The binder covers a surface of bacterial small ribosomal subunit protein bS16 that runs from a loop bearing tryptophan and arginine, across strands with both hydrophobic and acidic side chains, to a neighbouring helix.

Target sequence: MLRIRLRRVGLKKQPQYRLVIAENEWPRDGRFLEIVGRYNPRTQPETVEVNEERLYHWLKNGARPTDSVAQLLTKQGTMGRFERVQKGEDLQAVLAEAQTSAETARANTPRRTNPEATALKSKKNLKTGQKKK

The starting design, a 90-residue minibinder: QSPENFSDKEWRREIRKIIIKYLDKARANRKDKKKIKEIKKRLKEIMKKYKGLMSESNFKLFKRYYKYLLLVFLDPGYGKWYYDDEYYYQ

This is the structural model for those sequences.
Amino acid sequence: MLRIRLRRVGLKKQPQYRLVIAENEWPRDGRFLEIVGRYNPRTQPETVEVNEERLYHWLKNGARPTDSVAQLLTKQGTMGRFERVQKGEDLQAVLAEAQTSAETARANTPRRTNPEATALKSKKNLKTGQKKK
Amino acid sequence: QSPENFSDKEWRREIRKIIIKYLDKARANRKDKKKIKEIKKRLKEIMKKYKGLMSESNFKLFKRYYKYLLLVFLDPGYGKWYYDDEYYYQ
Repeated sequence: MLRIRLRRVGLKKQPQYRLVIAENEWPRDGRFLEIVGRYNPRTQPETVEVNEERLYHWLKNGARPTDSVAQLLTKQGTMGRFERVQKGEDLQAVLAEAQTSAETARANTPRRTNPEATALKSKKNLKTGQKKK
Repeated sequence: QSPENFSDKEWRREIRKIIIKYLDKARANRKDKKKIKEIKKRLKEIMKKYKGLMSESNFKLFKRYYKYLLLVFLDPGYGKWYYDDEYYYQ
């Protein structure tokens, strides 16, 4: 049975997690099929990032979240959005909602990263060809 | 041939070893579609070679794990969210 489970990374007293797809019988600290997200419980609020298109793919193919992952995904709204796609809502429209929700959550999270990175995305207007990259 | 004498438990362990080996090969070559196709073909040939040497339940397991490997490298959305390769090799 496929699982969506937390795989611990980071330092001994600084746990961070990856959300991974793995066979239930595989060692928890061993191999996995794919990384589909991140979880940092040490930020305030907690940081949860999910590749929802890949997550939906695995859910459709029989992957089942552990209880801890299910709580994270429900809190993120991810499970509700998946149910809407299952009922026939347009996948790309639902994914756009997920992206907007994630961007709003980032704006409300205290971060040390430069806020101008978010503003640079708004420069995708007709001037993008003038940026040096 | 060593595999011809495997118990059911030995076959399950061997199936997992084979799938992990080919998953690792595919990840190392994930940007090379030609090599991915060759890796999938080779794994399918190994499955055919061993079909008659294991129990029916173990062969169903082998096919299921093969399907998992295919699902990793099939679209949609494959490759759209890869910002750090080191997460796959830790």

At the start, the binder's helix 1 lies against target Trp26, Arg31 and Leu33, while helix 3 extends from target Glu23 to Arg54, His57, Trp58 and Asn61. The following loop and helix 4 reach target Asn51 and the strand around Ile35. All structures and binding outcomes here are computational predictions, and none has been measured. Every change is made in the binder.

## Variant 1: Ile20Tyr + Tyr82Lys

With Ile20Tyr in helix 1 and Tyr82Lys in the loop before helix 4, the variant is predicted to bind better than the starting design. Isoleucine touches only target Arg31, whereas tyrosine also reaches target Trp26, as does binder Ile19 now. A flat ring plausibly suits both the indole and the arginine side chain. Position 82 goes from no stable contact to a lysine near target Arg106, a pairing of like charges. Tyr20 is thus the likelier contributor, though this variant cannot separate the two. Both changes are carried forward.

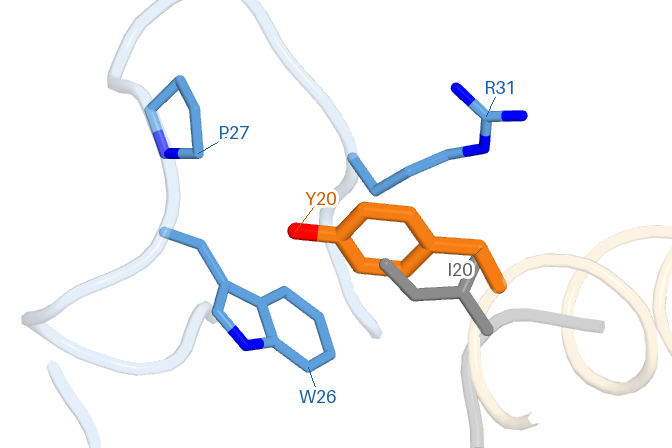
Ile20Tyr beside target Trp26, Pro27 and Arg31, with the old side chain gray, the new one orange and target residues blue. The close-ups each come from a single predicted structure, whose polar contacts are dashed; the discussion ignores those that don't recur across predictions.

## Variant 2: Asp84Phe

Asp84Phe, in helix 4, leaves predicted affinity about level with the best design so far. Neither side chain makes a lasting contact with the target, so the added ring apparently has nothing to bury itself against. Some contacts shift elsewhere without net benefit, and Asp84 stays.

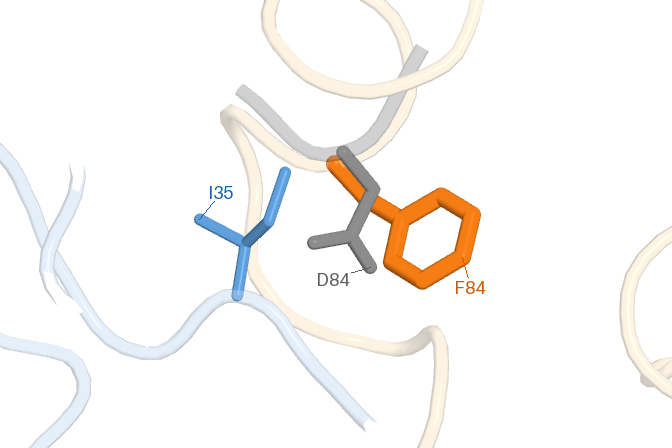
Asp84Phe, shown with target Ile35.

## Variant 3: Tyr20Thr + Tyr83Asp

The modelled interface deteriorates sharply with Tyr20Thr + Tyr83Asp. The small threonine still meets target Arg31 but no longer reaches Trp26. In helix 4, binder Tyr83 rests against target Glu49 and hydrogen-bonds to it and to Arg106, whereas aspartate holds none of these contacts and might be repelled by the glutamate. Either loss could account for much of the drop, and neither change is kept.

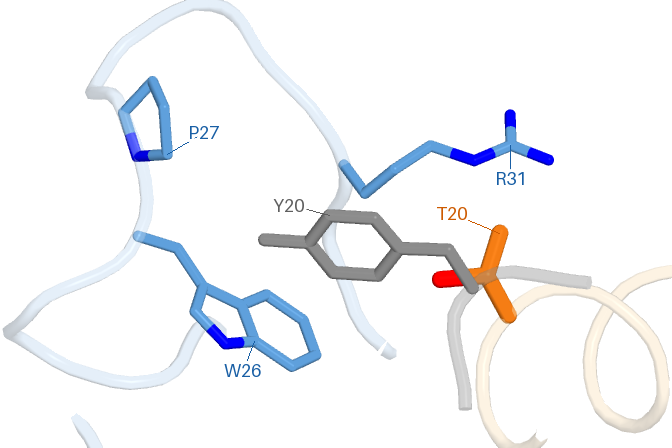
Tyr20Thr with target Trp26, Pro27 and Arg31.

## Variant 4: Asp84Ala

Asp84Ala scores below the best design so far and is set aside. Like aspartate, alanine at this helix 4 position has no consistent partner on the target. The contacts do not explain why it fares worse when phenylalanine is tolerated.

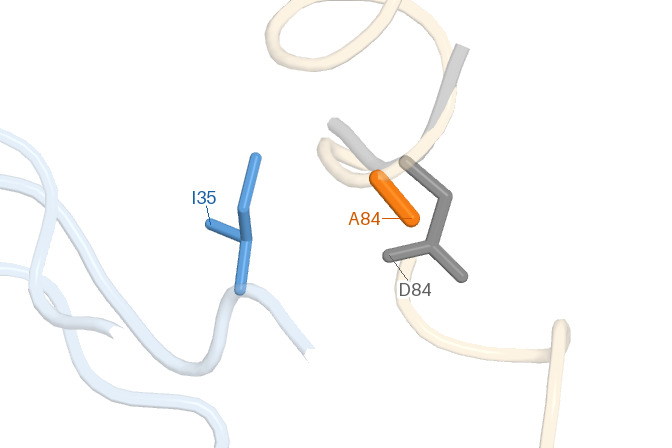
Asp84Ala, with target Ile35 in view.

## Variant 5: Tyr65Met + Tyr78Val

Predicted affinity decreases when Tyr65Met, in helix 3, is combined with Tyr78Val, in the following loop. Binder Tyr65 lies against target Glu23 and Trp26, and methionine retains only Trp26. At position 78, contact with target Glu34 gives way to contact with Arg54, while binder Asp75 loses its salt bridge to that arginine. Removing broad rings may leave a looser fit, but the cost cannot be assigned to either change. Both tyrosines stay.

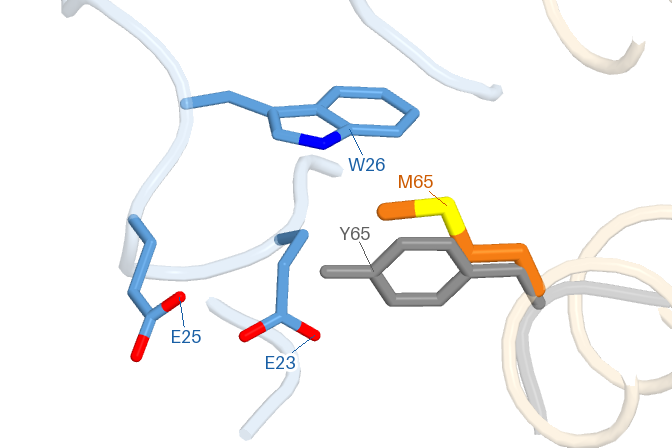
Tyr65Met next to target Glu23, Glu25 and Trp26.

## Variant 6: Tyr68Leu

The helix 3 variant Tyr68Leu is expected to be a weaker binder than the best design so far. Leucine preserves the packing against target Leu2, Glu23 and Leu33, but has no hydroxyl to hydrogen-bond with Glu23. Binder Trp26-facing Tyr65 and the residues near target His57 also lose some contacts. This mixed patch seems to favor a hydrophobic side chain with a polar tip, and Tyr68 is retained.

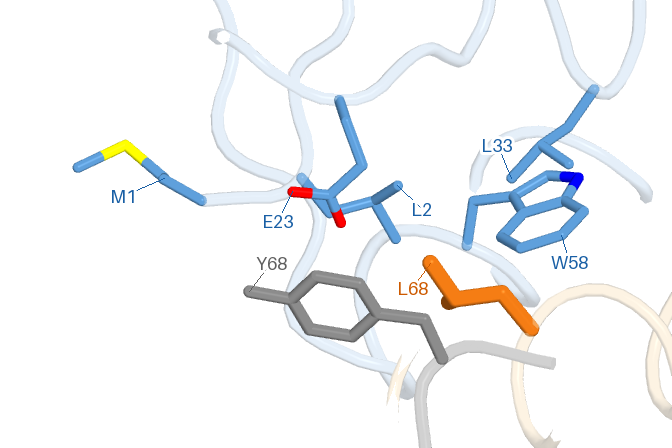
Tyr68Leu among target Leu2, Glu23, Leu33 and Trp58.

## Variant 7: Tyr65Trp

With Tyr65Trp in helix 3, the modelled interface improves. Tryptophan keeps tyrosine's contacts with target Glu23 and Trp26, extends to Glu25 and forms a hydrogen bond to Glu23. In helix 1, binder Arg12 gains a salt bridge to target Glu25, and binder Leu23 meets target Arg31. The indole offers a wider face along with an NH donor, which probably suits this acidic and aromatic patch. The change joins the best design so far.

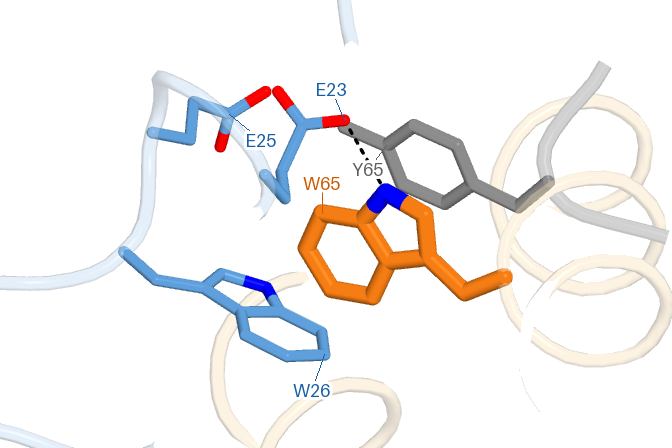
Tyr65Trp alongside target Glu23, Glu25 and Trp26.

## Variant 8: Gly77Tyr

Gly77Tyr, in the loop after helix 3, is predicted to bind worse. Glycine only grazes target Arg54, and tyrosine finds no stable partner despite its size. Nearby, binder Asp75 loses contact with target His57. Glycine allows backbone angles that other residues adopt poorly, so the loop may depend on it for its shape. Gly77 remains.

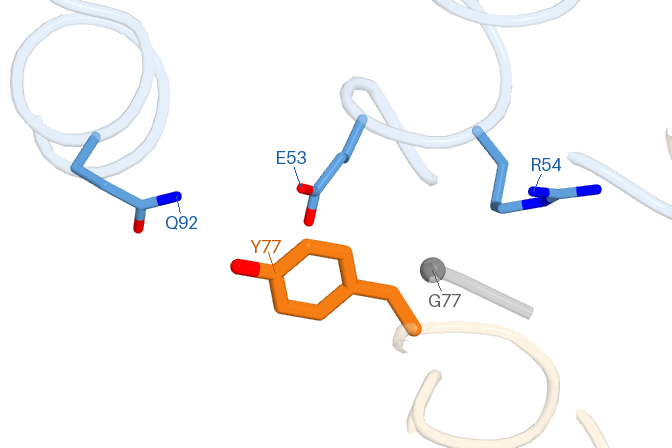
Gly77Tyr, shown with target Glu53, Arg54 and Gln92.

## Variant 9: Tyr20Gln

Tyr20Gln scores far below the best design so far and is dropped. Glutamine stays against target Arg31 and even hydrogen-bonds to it, but gives up Trp26. The salt bridge from binder Asp24 to target Arg31 also disappears, as does the hydrogen bond from binder Trp65 to target Glu23. A new polar contact appears to be a poor substitute for a ring that spans both loop residues.

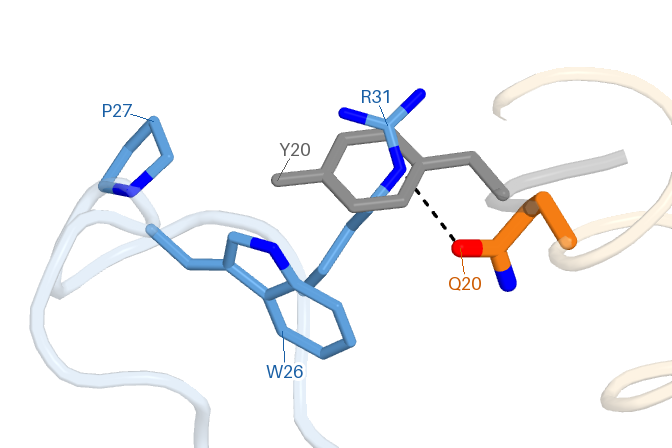
Tyr20Gln near target Trp26, Pro27 and Arg31.

## Variant 10: Tyr20Phe

Predicted affinity is essentially unchanged by Tyr20Phe. Phenylalanine sits against target Trp26 and Arg31 just as tyrosine does. Taken with the glutamine result, this suggests that the aromatic ring does the work and the hydroxyl is dispensable. The best design so far keeps Tyr20.

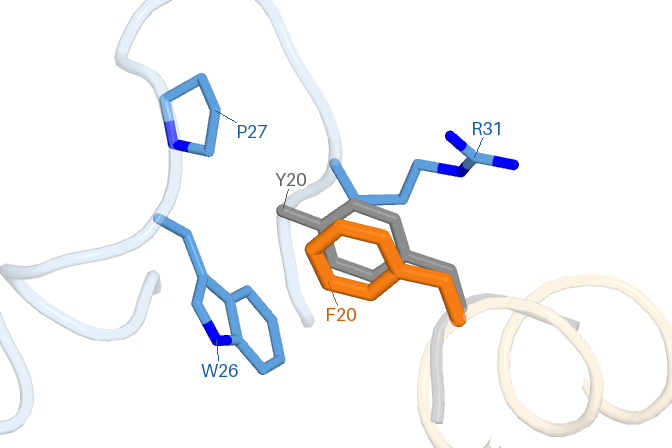
Tyr20Phe beside target Trp26, Pro27 and Arg31.

## Variant 11: Asp24Glu

Lengthening a helix 1 side chain through Asp24Glu decreases predicted affinity. Both acids form a salt bridge with target Arg31, but with glutamate, binder Leu23 loses touch with that arginine and binder Tyr87 parts from target Arg38. The extra methylene may shift the charged pair enough to disturb the surrounding fit, so charge alone seems insufficient. Asp24 is retained.

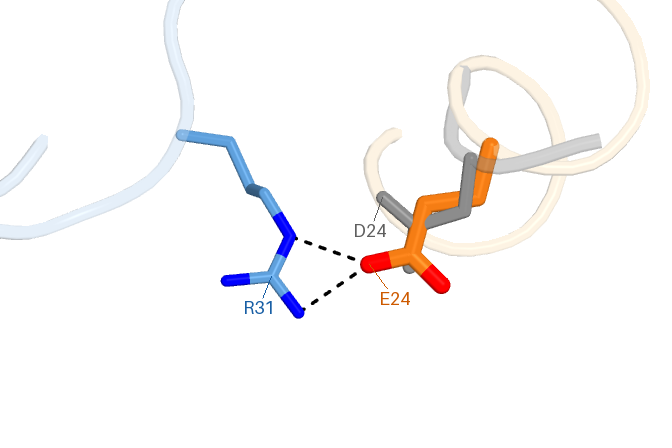
Asp24Glu and target Arg31.

## Variant 12: Asp24Leu + Leu71Met

The variant combining Asp24Leu in helix 1 with Leu71Met in helix 3 is expected to be a much weaker binder. Leucine at 24 cannot form the salt bridge to target Arg31 and finds no lasting contact in its place. Methionine at 71 reproduces the old contacts, lying against target His57, Trp58 and Asn61 with backbone hydrogen bonds to Arg54 and His57. The missing salt bridge is the likelier cause, although neither change is tested alone. Both are discarded.

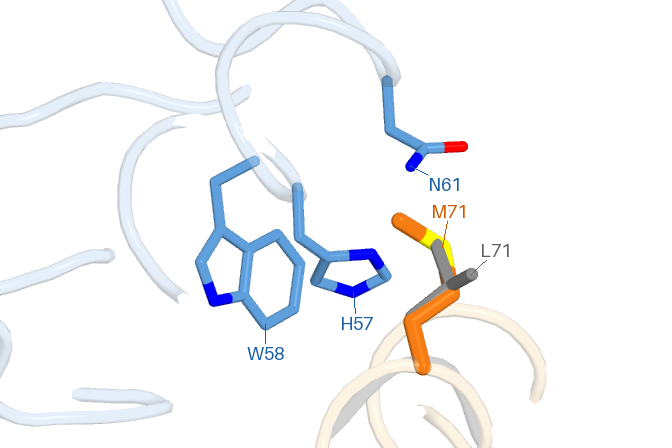
Leu71Met with target His57, Trp58 and Asn61.

## Variant 13: Trp65Val + Tyr78Lys

Trp65Val + Tyr78Lys is predicted to bind far worse and is not carried forward. In the best design so far, Trp65 covers target Glu23, Glu25 and Trp26, and binder Tyr78 leans on target Glu34. The variant cannot be placed reliably on the target, so its contacts are unknown. Valine is much smaller than tryptophan and less suited to a helix, which may contribute, but the lysine could matter too.

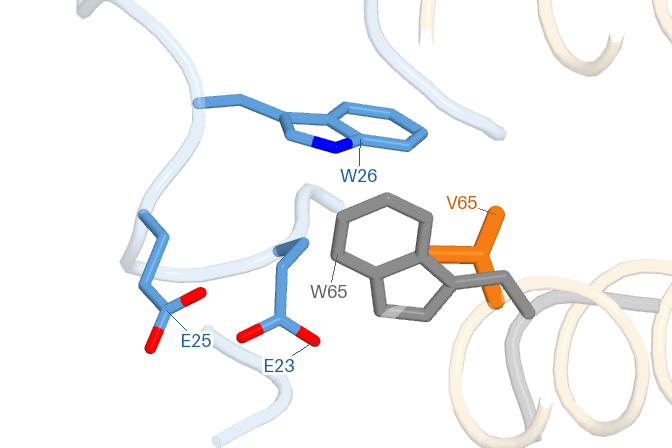
Trp65Val, shown with target Glu23, Glu25 and Trp26.

## Variant 14: Ile19Leu

The modelled interface deteriorates with Ile19Leu in helix 1. Both isomers touch target Trp26 and no other contact changes, so the contacts leave the result unexplained. Their different branching may alter the fit against the indole. Ile19 stays.

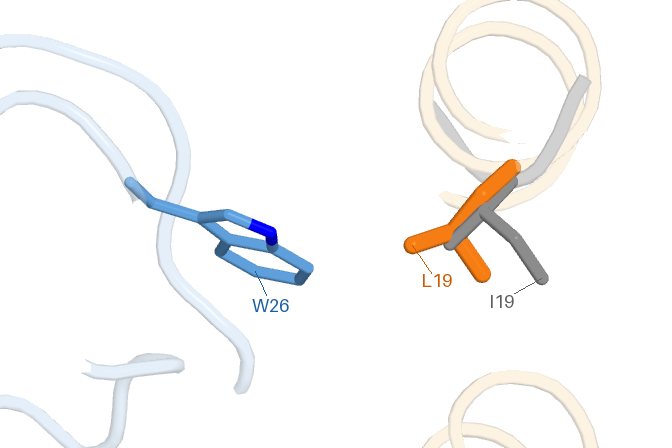
Ile19Leu next to target Trp26.

## Variant 15: Leu71Arg

Leu71Arg, in helix 3, scores below the best design so far. Arginine still lies against target Trp58 and Asn61 and adds a hydrogen bond to Asn61. However, it loses leucine's packing with target His57 and the backbone hydrogen bonds to Arg54 and His57. Since methionine preserves these, an uncharged, hydrophobic side chain probably helps seat the binder's backbone against the target helix. Leu71 is kept.

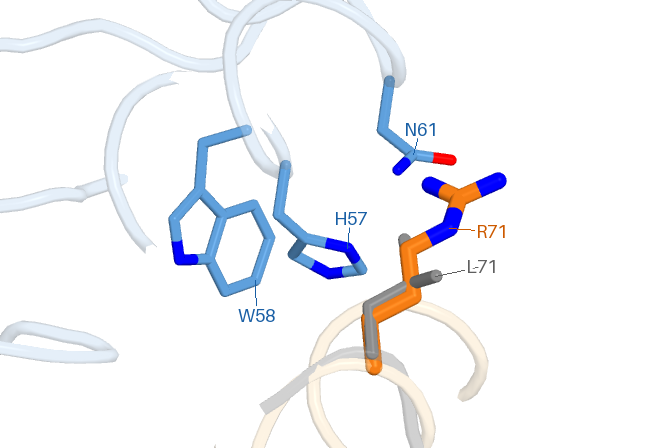
Leu71Arg alongside target His57, Trp58 and Asn61.

## Variant 16: Asp75Ser

Predicted affinity increases with Asp75Ser, in the loop after helix 3. Aspartate rests against target Arg54 and His57 and forms a salt bridge with Arg54, whereas serine hydrogen-bonds to both. Binder Pro76 also gains a backbone hydrogen bond to target Arg54, and binder Arg16 meets target Trp26. The smaller side chain may let the loop settle into a hydrogen-bonding arrangement worth more than the charged pair it replaces. Ser75 is carried forward.

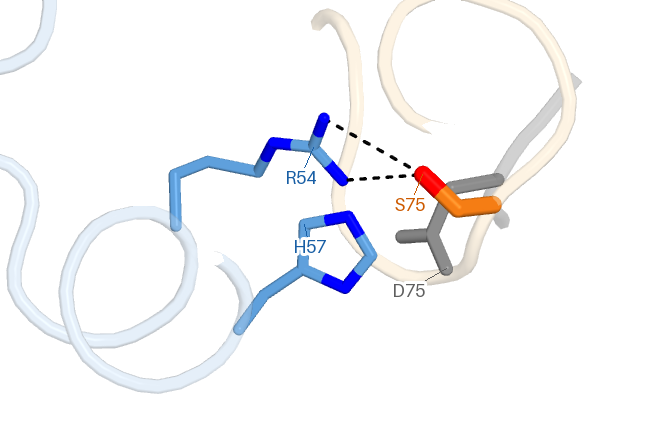
Asp75Ser with target Arg54 and His57.

## Variant 17: Tyr20Arg

Tyr20Arg is expected to make a far weaker binder than the best design so far. The new arginine touches target Arg31, bringing two positive charges together, and no longer contacts Trp26. Binder Arg16 and Ile19 also come away from target Trp26, and binder Arg12 loses its salt bridge to target Glu25. Repulsion and the missing ring probably loosen this stretch of helix 1. Tyr20 remains.

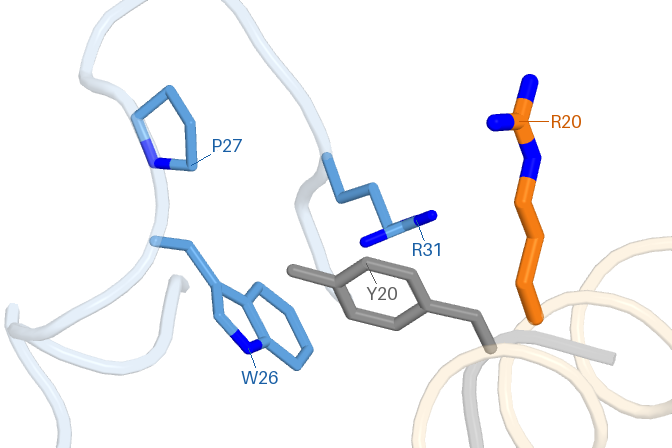
Tyr20Arg near target Trp26, Pro27 and Arg31.

## The best design overall

The best design is variant 16, which carries Ile20Tyr + Tyr65Trp + Asp75Ser + Tyr82Lys. It is predicted to bind far better than the start, and its interface is modelled with confidence.

Final sequence: QSPENFSDKEWRREIRKIIYKYLDKARANRKDKKKIKEIKKRLKEIMKKYKGLMSESNFKLFKRWYKYLLLVFLSPGYGKWKYDDEYYYQ

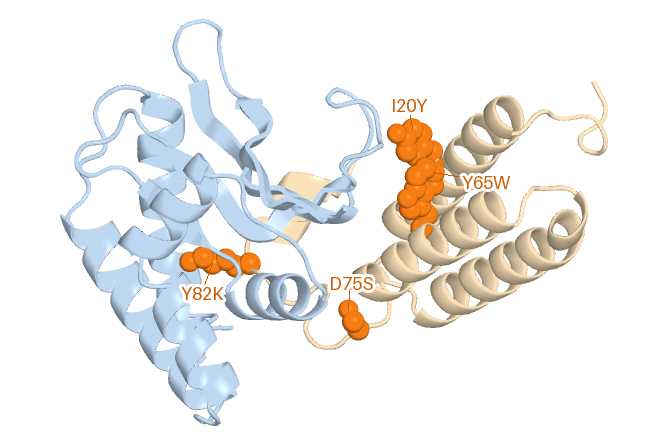
The whole final complex, with the target pale blue, the binder pale orange and side chains that differ from the start as orange spheres.

## What this target wants from a binder

In helix 1, the predictions favor an aromatic ring at binder position 20, either tyrosine or phenylalanine, spanning target Trp26 and Arg31. Beside it they prefer isoleucine to leucine at 19, and aspartate to glutamate at 24 for the salt bridge to target Arg31.

In helix 3, they favor tryptophan at 65 over target Glu23, Glu25 and Trp26. Its hydrogen bond is absent from the final model, so its breadth may matter most. Tyrosine suits position 68, against target Leu2, Glu23 and Leu33, and leucine suits 71, against target His57, Trp58 and Asn61. The following loop does best with serine at 75, hydrogen-bonded to target Arg54 and His57, and glycine at 77.

The predictions disfavor glutamine or arginine at binder position 20, arginine at 71 and a bulky ring at 77, while a ring at 84 brings no gain. Variants that remove the charge at 24 or the tyrosine at 78 or 83 also score lower. Those features look worth preserving, although the evidence for each comes only from paired changes.